Residue replacements in a minibinder against a Xanthomonas phaseoli protein

The target was the HTH araC/xylS-type domain-containing protein from Xanthomonas phaseoli.

Target sequence: MPSSETVPLTVVQSVNRALDYIEVNLAGQLSLSLIAGAACVSPFHFQRMFRAVMGETPHAFVLRRRLENALGDISQRSRSPLTDIALSRGFS

Starting binder: MSRELLEAIIASAPYWSPRFARYMGERLLGSDDPEAARAFEQLAARVEEESEDPELRRFFRELVEAKRAA

Co-folded model of the target and the binder:
């Protein structure tokens, strides 16, 4: 049975690489082509793979992470009155 | 999510990078889905048995305790 369908394990590994690339480069230029290249897959296959594993598209993930990063920076720099930011972020 | 993909997620967990592990752990902890809860327990056990990274093992042990306390 040559074929081949160990694809799911490779998919998870590729998405792990993509996520690490995104996180390292979050402040910089990120395009679908760059992210898919870091994961060693075609851009068309990459979007489906990423969404299947991560539950959201690569674009949505990048936007959300950039927003979360910006909010975290603001929170740290604020003398801030209260724990409102902590409550909204759900510190564990 | 297909069963094959879920099984691959569990099987690969000992080899995840720290960033990927944090993301996946947070997603699974935040889920009310019973399948996610089962997958999480299997995943955490696999990491404890197979990971050579003590920080990854500690991370998932803490997540298991947090989930049980909830």
């Amino acid at each position: 049975m040559p074929s081949s369908e160990t694809v799911p394990l490779t998919v998870v590994q590729s998405v792990n690489r993509a996520l690490d690339y995104i996180e390292v480069n979050l402040a910089g230029q990120l395009s679908l082509s760059l992210i898919a290249g870091a994961a060693c897959v075609s851009p068309f296959h990459f979007q489906r793979m990423f969404r299947a594993v991560m539950g959201e598209t690569p674009h949505a993930f990048v936007l959300r992470r950039r927003l979360e990063n910006a909010l975290g920076d603001i929170s740290q720099r604020s003398r801030s009155p209260l724990t409102d930011i902590a409550l909204s972020r759900g510190f564990s | 999510m297909s069963r094959e993909l879920l099984e691959a997620i569990i099987a690969s967990a000992p080899y995840w990078s720290p960033r990927f592990a944090r993301y996946m752990g947070e997603r699974l902890l935040g889920s009310d889905d019973p399948e996610a809860a089962r997958a999480f327990e299997q995943l955490a056990a696999r990491v404890e048995e197979e990971s050579e990274d003590p920080e990854l093992r500690r991370f998932f042990r803490e997540l298991v305790e947090a989930k049980r306390a909830a």

All complexes were modelled, and every binding outcome is a prediction drawn from them rather than a measurement.

The first design combined p.Ala8Arg in the binder's first helix with p.Phe20Ala and p.Met24Leu in its second. Ala8 had rested against target Pro8, Phe20 had covered target Val12, Val15, Asn16, Leu19, Val53 and Met54, and Met24 had grazed target Val53. When these replacements were introduced, the predicted complex was tighter, and this became the incumbent. The binder shifted, with Arg8 lying along target Glu5, Thr6 and Val7 and Leu24 settling against target Val53. These gains may have outweighed the hydrophobic contact that Ala20 gave up.

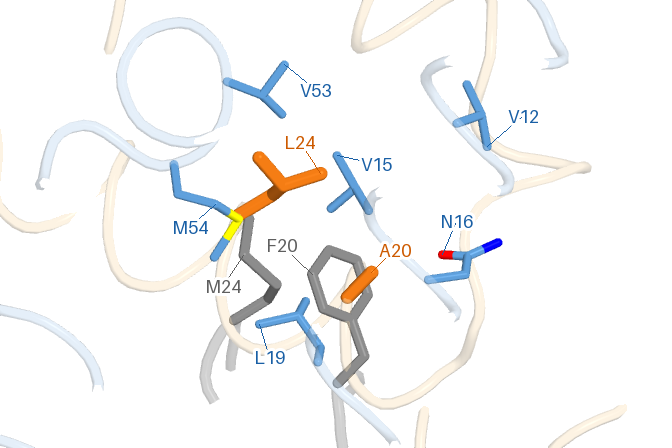
Replacements p.Phe20Ala and p.Met24Leu near target Val15, Leu19, Val53 and Met54, with old side chains gray, new ones orange and target residues blue. In every panel, a dashed line is a polar contact in that particular model; the text counts only contacts that most of the models share.

Next came p.Ala20Tyr and p.Leu24Met. Ala20 had only brushed target Asn16 and Leu19, while Leu24 leaned on target Val53. The pair greatly weakened predicted binding. No reliable arrangement of the complex emerged, so the contacts could not say which replacement was responsible.

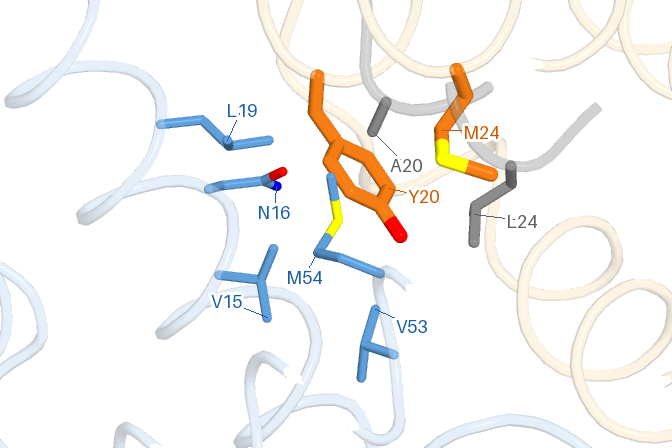
Replacements p.Ala20Tyr and p.Leu24Met near target Leu19, Val53 and Met54.

The same p.Ala20Tyr was then paired with p.Ala21Leu, at a position without lasting target contact. Predicted binding was better than the incumbent's, and both were carried forward. Tyr20 covered target Val15, Leu19, Val53 and Met54 and hydrogen-bonded to that valine 53 backbone, its ring suiting a hydrophobic patch with a polar edge. As the binder shifted, its Ile9 reached target Val7 and Val53. Leu21 stayed clear of the target. Tyrosine was evidently acceptable, perhaps needing support from Leu21, Leu24 or both.

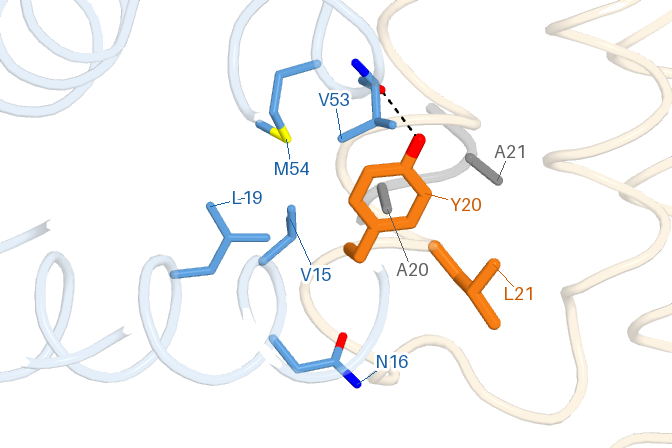
Replacements p.Ala20Tyr and p.Ala21Leu near target Val15, Leu19, Val53 and Met54.

Another design carried p.Arg19Leu, p.Arg27Lys and p.Leu63His. In the second helix, Arg19 had formed a salt bridge with target Asp20 and lain against target Leu19 and Glu23, while Arg27 skimmed target Met54, Gly55 and Glu56. Leu63, in the fourth helix, had no regular target contact. Predicted binding was sharply diminished. The binder moved, Leu19 could not form the salt bridge, and Lys27 paired with target Glu68 but approached the like charge of target Arg64. Losing the Arg19 bridge plausibly contributed.

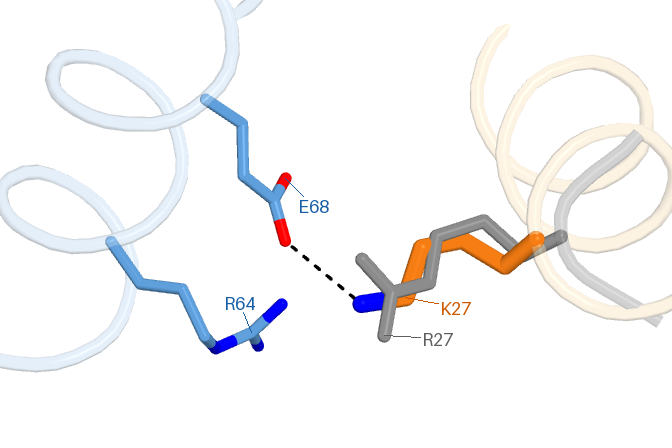
Replacement p.Arg27Lys with target Arg64 and Glu68, the old binder laid onto the new pose.

Taken alone, p.Arg27Ile altered that light contact with target Met54, Gly55 and Glu56. The change seemed to do essentially nothing to predicted binding, and the incumbent stayed. Ile27 made no persistent target contact, suggesting that the arginine had contributed little.

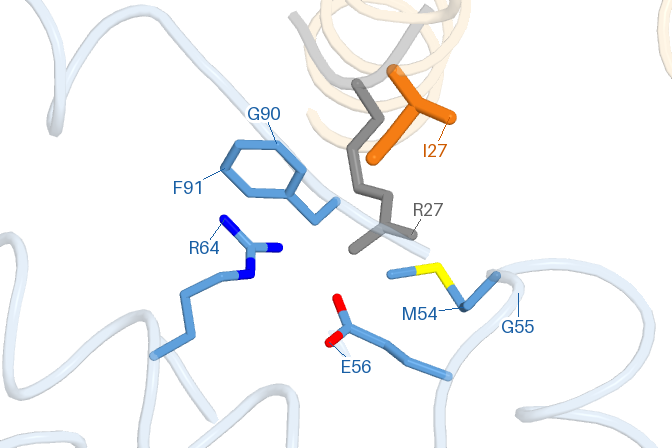
Replacement p.Arg27Ile near target Met54, Gly55 and Glu56.

The following design brought together p.Trp16Ile, p.Arg19Tyr and p.Lys67Glu. Trp16, in the loop between the first two helices, had lain against target Val12, Val15 and Val53. Arg19 held the bridge to target Asp20, and Lys67 had no consistent target partner. The prediction was for greatly reduced binding. The binder could not be placed with confidence. Losing a broad hydrophobic ring and a salt bridge together was a plausible cause, though neither was isolated.

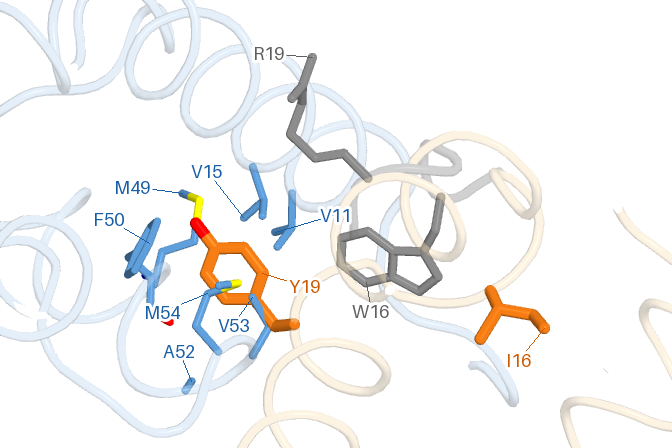
Replacements p.Trp16Ile and p.Arg19Tyr, laid onto the earlier pose, with target Val15, Val53 and Met54.

In the first helix, p.Ile9Asn and p.Ala11Ile changed an isoleucine touching target Val7 and Val53 and an alanine grazing target Glu5 and Thr6. With these introduced, the predicted complex was far weaker. No dependable binding position was found. A polar amide would be a poor partner for valines, although the added bulk of Ile11 might also have interfered.

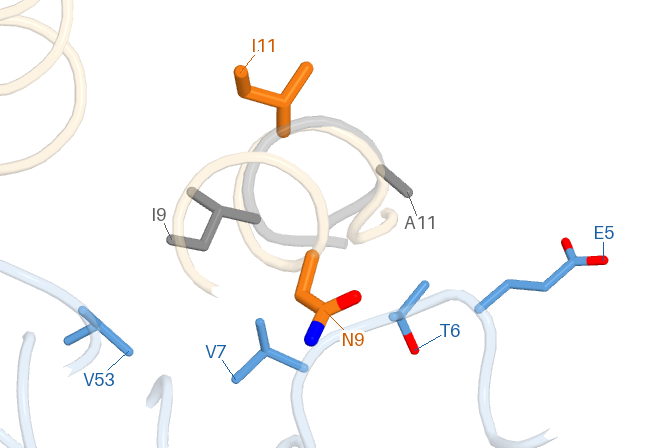
Replacements p.Ile9Asn and p.Ala11Ile, laid onto the earlier pose, with target Glu5, Thr6, Val7 and Val53.

The binder's p.Tyr15Ile and p.Tyr23Arg came next. Tyr15 had touched target Leu9, with a backbone hydrogen bond to target Asn16. Tyr23 had lain against target Met54, Phe61 and Arg64, hydrogen-bonding to target Glu56 and the Met54 backbone. The pair weakened predicted binding. Ile15 kept its backbone bond but met target Val12 instead of Leu9. Arg23 retained target Phe61 and bridged to target Glu68, yet lost the tyrosine's hydrogen bonds and approached target Arg65, probably a poor exchange.

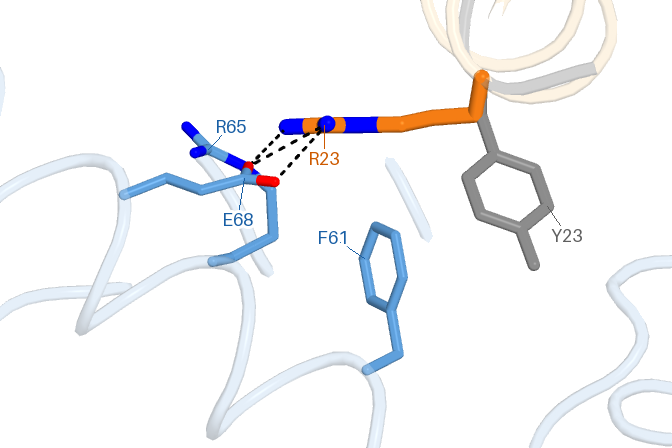
Replacement p.Tyr23Arg with target Phe61, Arg65 and Glu68, the old binder laid onto the new pose.

With p.Arg19Pro and p.Arg27Glu, the positions concerned were again the partner of target Asp20 and the light contact near target Glu56. Predicted binding was much worse than the incumbent's. Pro19 retained only target Leu19, and Glu27 put negative charge beside target Glu56. Both the lost bridge and the repulsion could have mattered on this acidic surface.

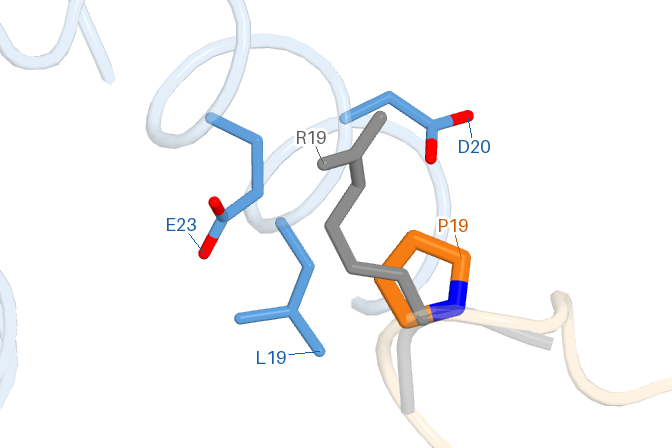
Replacement p.Arg19Pro with target Leu19, Asp20 and Glu23.

A further design combined p.Ile9Lys, at the contact with target Val7 and Val53, and p.Tyr23His, at the ring beside target Met54 and Phe61. Predicted binding was greatly diminished. The binder shifted, Lys9 only skimmed target Val53 and Met54, and His23 engaged target Arg65 instead. Binder Tyr20 also lost its hydrogen bond to the target backbone. The charged lysine and smaller ring apparently held the hydrophobic patch less well.

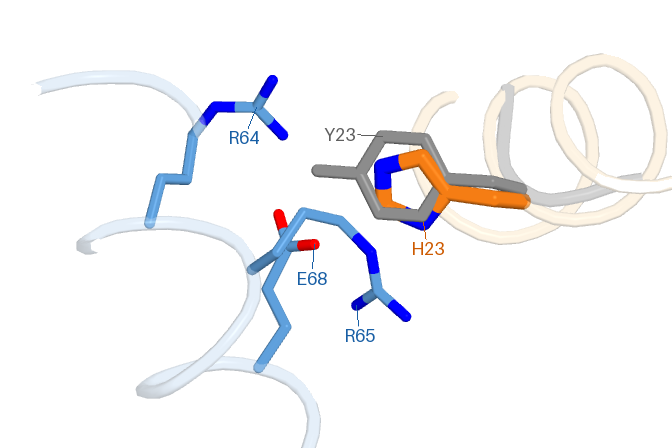
Replacement p.Tyr23His with target Arg64, Arg65 and Glu68, the old binder laid onto the new pose.

The single replacement p.Arg8Glu reversed the charge of a residue that lay against target Glu5 and Thr6 and hydrogen-bonded to the backbone of target Ser4 and Thr6. The change seemed to help predicted binding, and this design became the incumbent. Glu8 still touched target Glu5 and Thr6, but lost the hydrogen bonds and sat near a like charge. The contacts did not explain the gain.

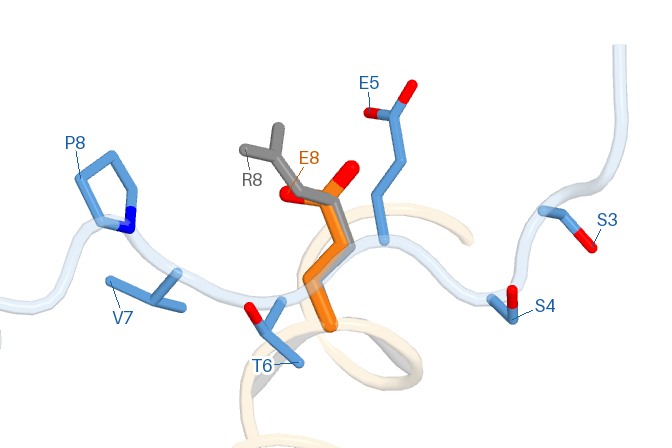
Replacement p.Arg8Glu with target Ser4, Glu5, Thr6 and Val7.

Then came p.Leu5Ala, p.Tyr20Ala and p.Arg38Glu. Leu5 had brushed target Ala52, Tyr20 had covered target Val15, Leu19, Val53 and Met54, and Arg38, in the third helix, had no lasting target contact. The prediction was for much reduced binding. Ala20 merely grazed target Asn16 and Leu19, and binder Glu8 and Ile9 lost their contacts. Removing the ring was the likeliest cause, although the first design had accommodated alanine here in a different context.

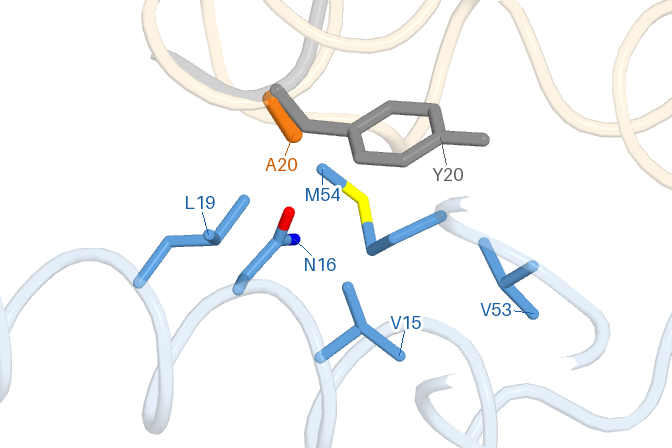
Replacement p.Tyr20Ala with target Val15, Leu19, Val53 and Met54.

By itself, p.Pro18Lys changed a residue at the start of the binder's second helix that made no regular target contact. When it was introduced, the predicted complex was far weaker. No trustworthy placement resulted. Proline restricts the backbone and suits the first turn of a helix, so it may have organized the neighbouring binding loop.

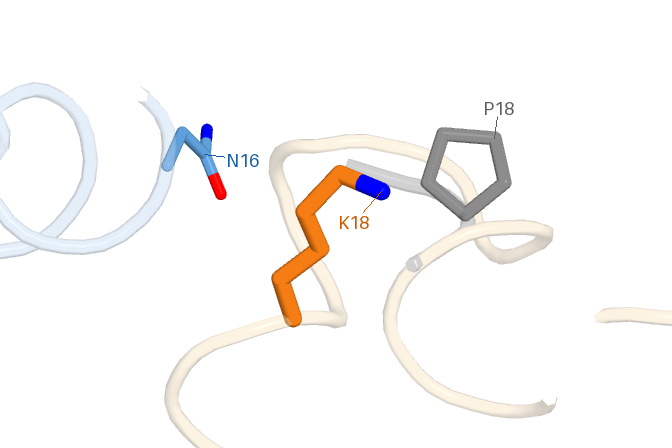
Replacement p.Pro18Lys, laid onto the earlier pose, near target Asn16.

The replacement p.Pro18Lys was also combined with p.Glu62Arg in the fourth helix, where the glutamate likewise had no consistent target partner. Together they greatly weakened predicted binding. The binder's position was again unresolved, and losing the proline was sufficient to account for that.

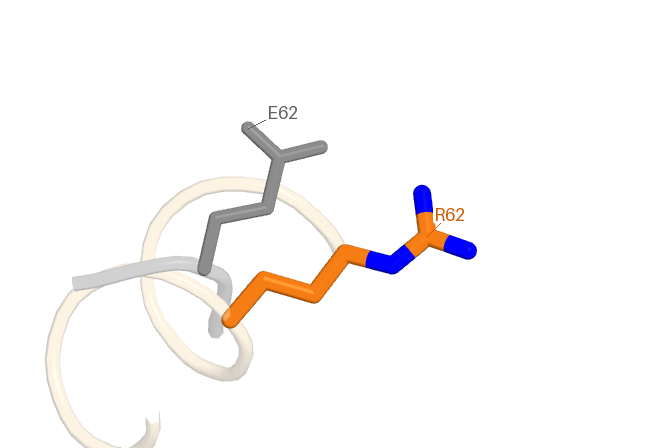
Replacement p.Glu62Arg, laid onto the earlier pose, with no target residue close enough to draw.

Another design paired p.Ile9Ala with p.Tyr20Ala. Both original residues had touched target Val53, and the tyrosine also reached target Val15, Leu19 and Met54. Predicted binding was far worse than the incumbent's. No credible complex emerged, probably because alanines left too much of this patch uncovered.

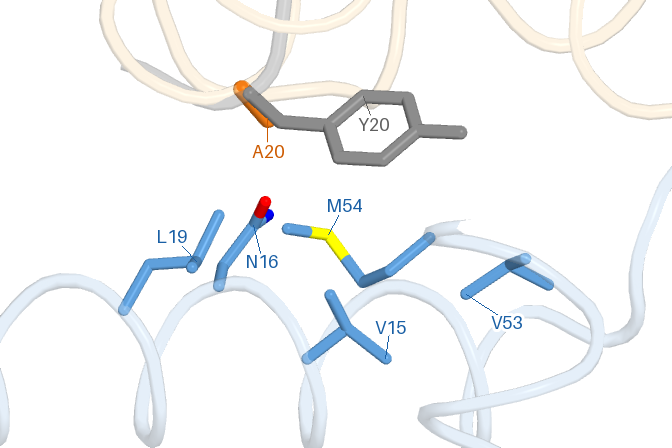
Replacement p.Tyr20Ala, laid onto the earlier pose, with target Val15, Leu19, Val53 and Met54.

Next were p.Trp16Asn and p.Arg27Ile. In this incumbent, Trp16 touched target Val7, Val12, Val15 and Val53, while Arg27 hydrogen-bonded to the backbone of target Met54 and Gly55. Predicted binding was severely diminished. The binder found no well-defined position. Since p.Arg27Ile alone had been neutral, albeit in an earlier incumbent, suspicion fell mainly on putting a small polar residue among the valines.

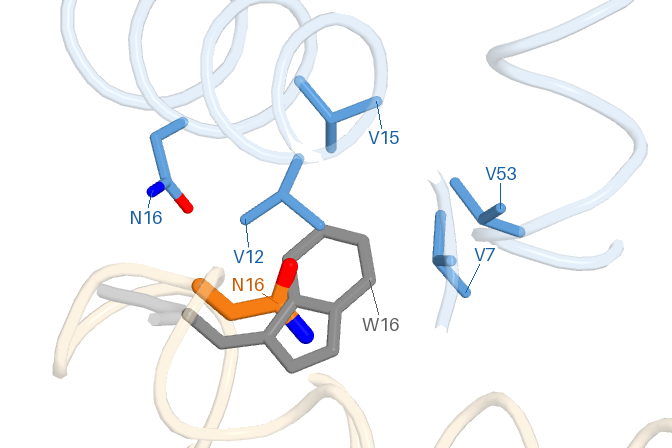
Replacement p.Trp16Asn, laid onto the earlier pose, with target Val7, Val12, Val15 and Val53.

On its own, p.Glu62Arg reversed a charge lying away from the interface. It seemed to make no real difference to predicted binding, and the incumbent stayed. Arg62 also remained clear of the target, consistent with p.Pro18Lys having caused the loss when they were paired.

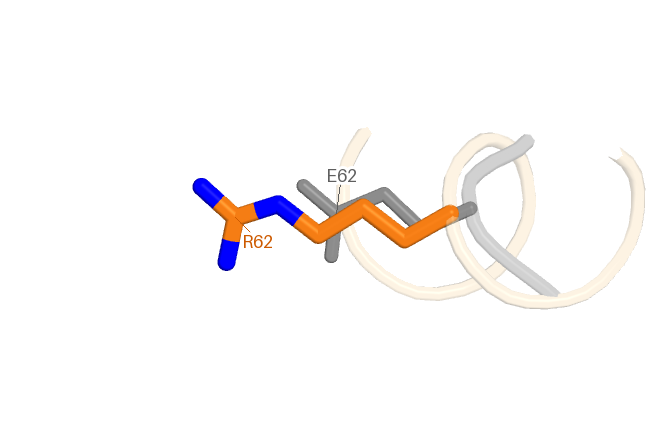
Replacement p.Glu62Arg, with no target residue close enough to draw.

The best design overall carried p.Ala8Glu, p.Phe20Tyr, p.Ala21Leu and p.Met24Leu relative to the start. Its interface was confidently modelled, and its predicted binding was far better than the starting binder's.

Final binder: MSRELLEEIIASAPYWSPRYLRYLGERLLGSDDPEAARAFEQLAARVEEESEDPELRRFFRELVEAKRAA

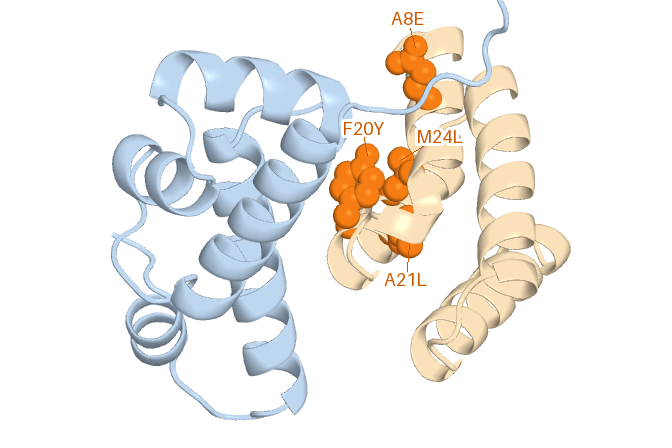
The whole final complex, with the target pale blue, the binder pale orange and side chains differing from the start as orange spheres.

The predictions favored covering the target's hydrophobic patch of Val12, Val15, Leu19, Val53 and Met54 with large aromatic side chains, the binder's Trp16 and Tyr20, with aliphatic Ile9 at the edge. Binder Tyr23 extended that cover to target Phe61, and both tyrosines hydrogen-bonded to the target backbone. Nearby, the predictions favored positive Arg19 opposite target Asp20, with the binder's Tyr15 backbone and Ser17 bonding to target Asn16. Most of these preferences were inferred from combined replacements, as was the value of binder Leu21 and Leu24.

Single replacements showed more directly that the predictions favored keeping Pro18 and preferred glutamate to arginine at binder position 8, while tolerating isoleucine at 27 and arginine at 62. They argued against small or polar residues at binder positions 9 and 16, against trimming the rings at 20 and 23 in this design, and against losing the charge at 19, and they hinted that an acid beside target Glu56 was best avoided.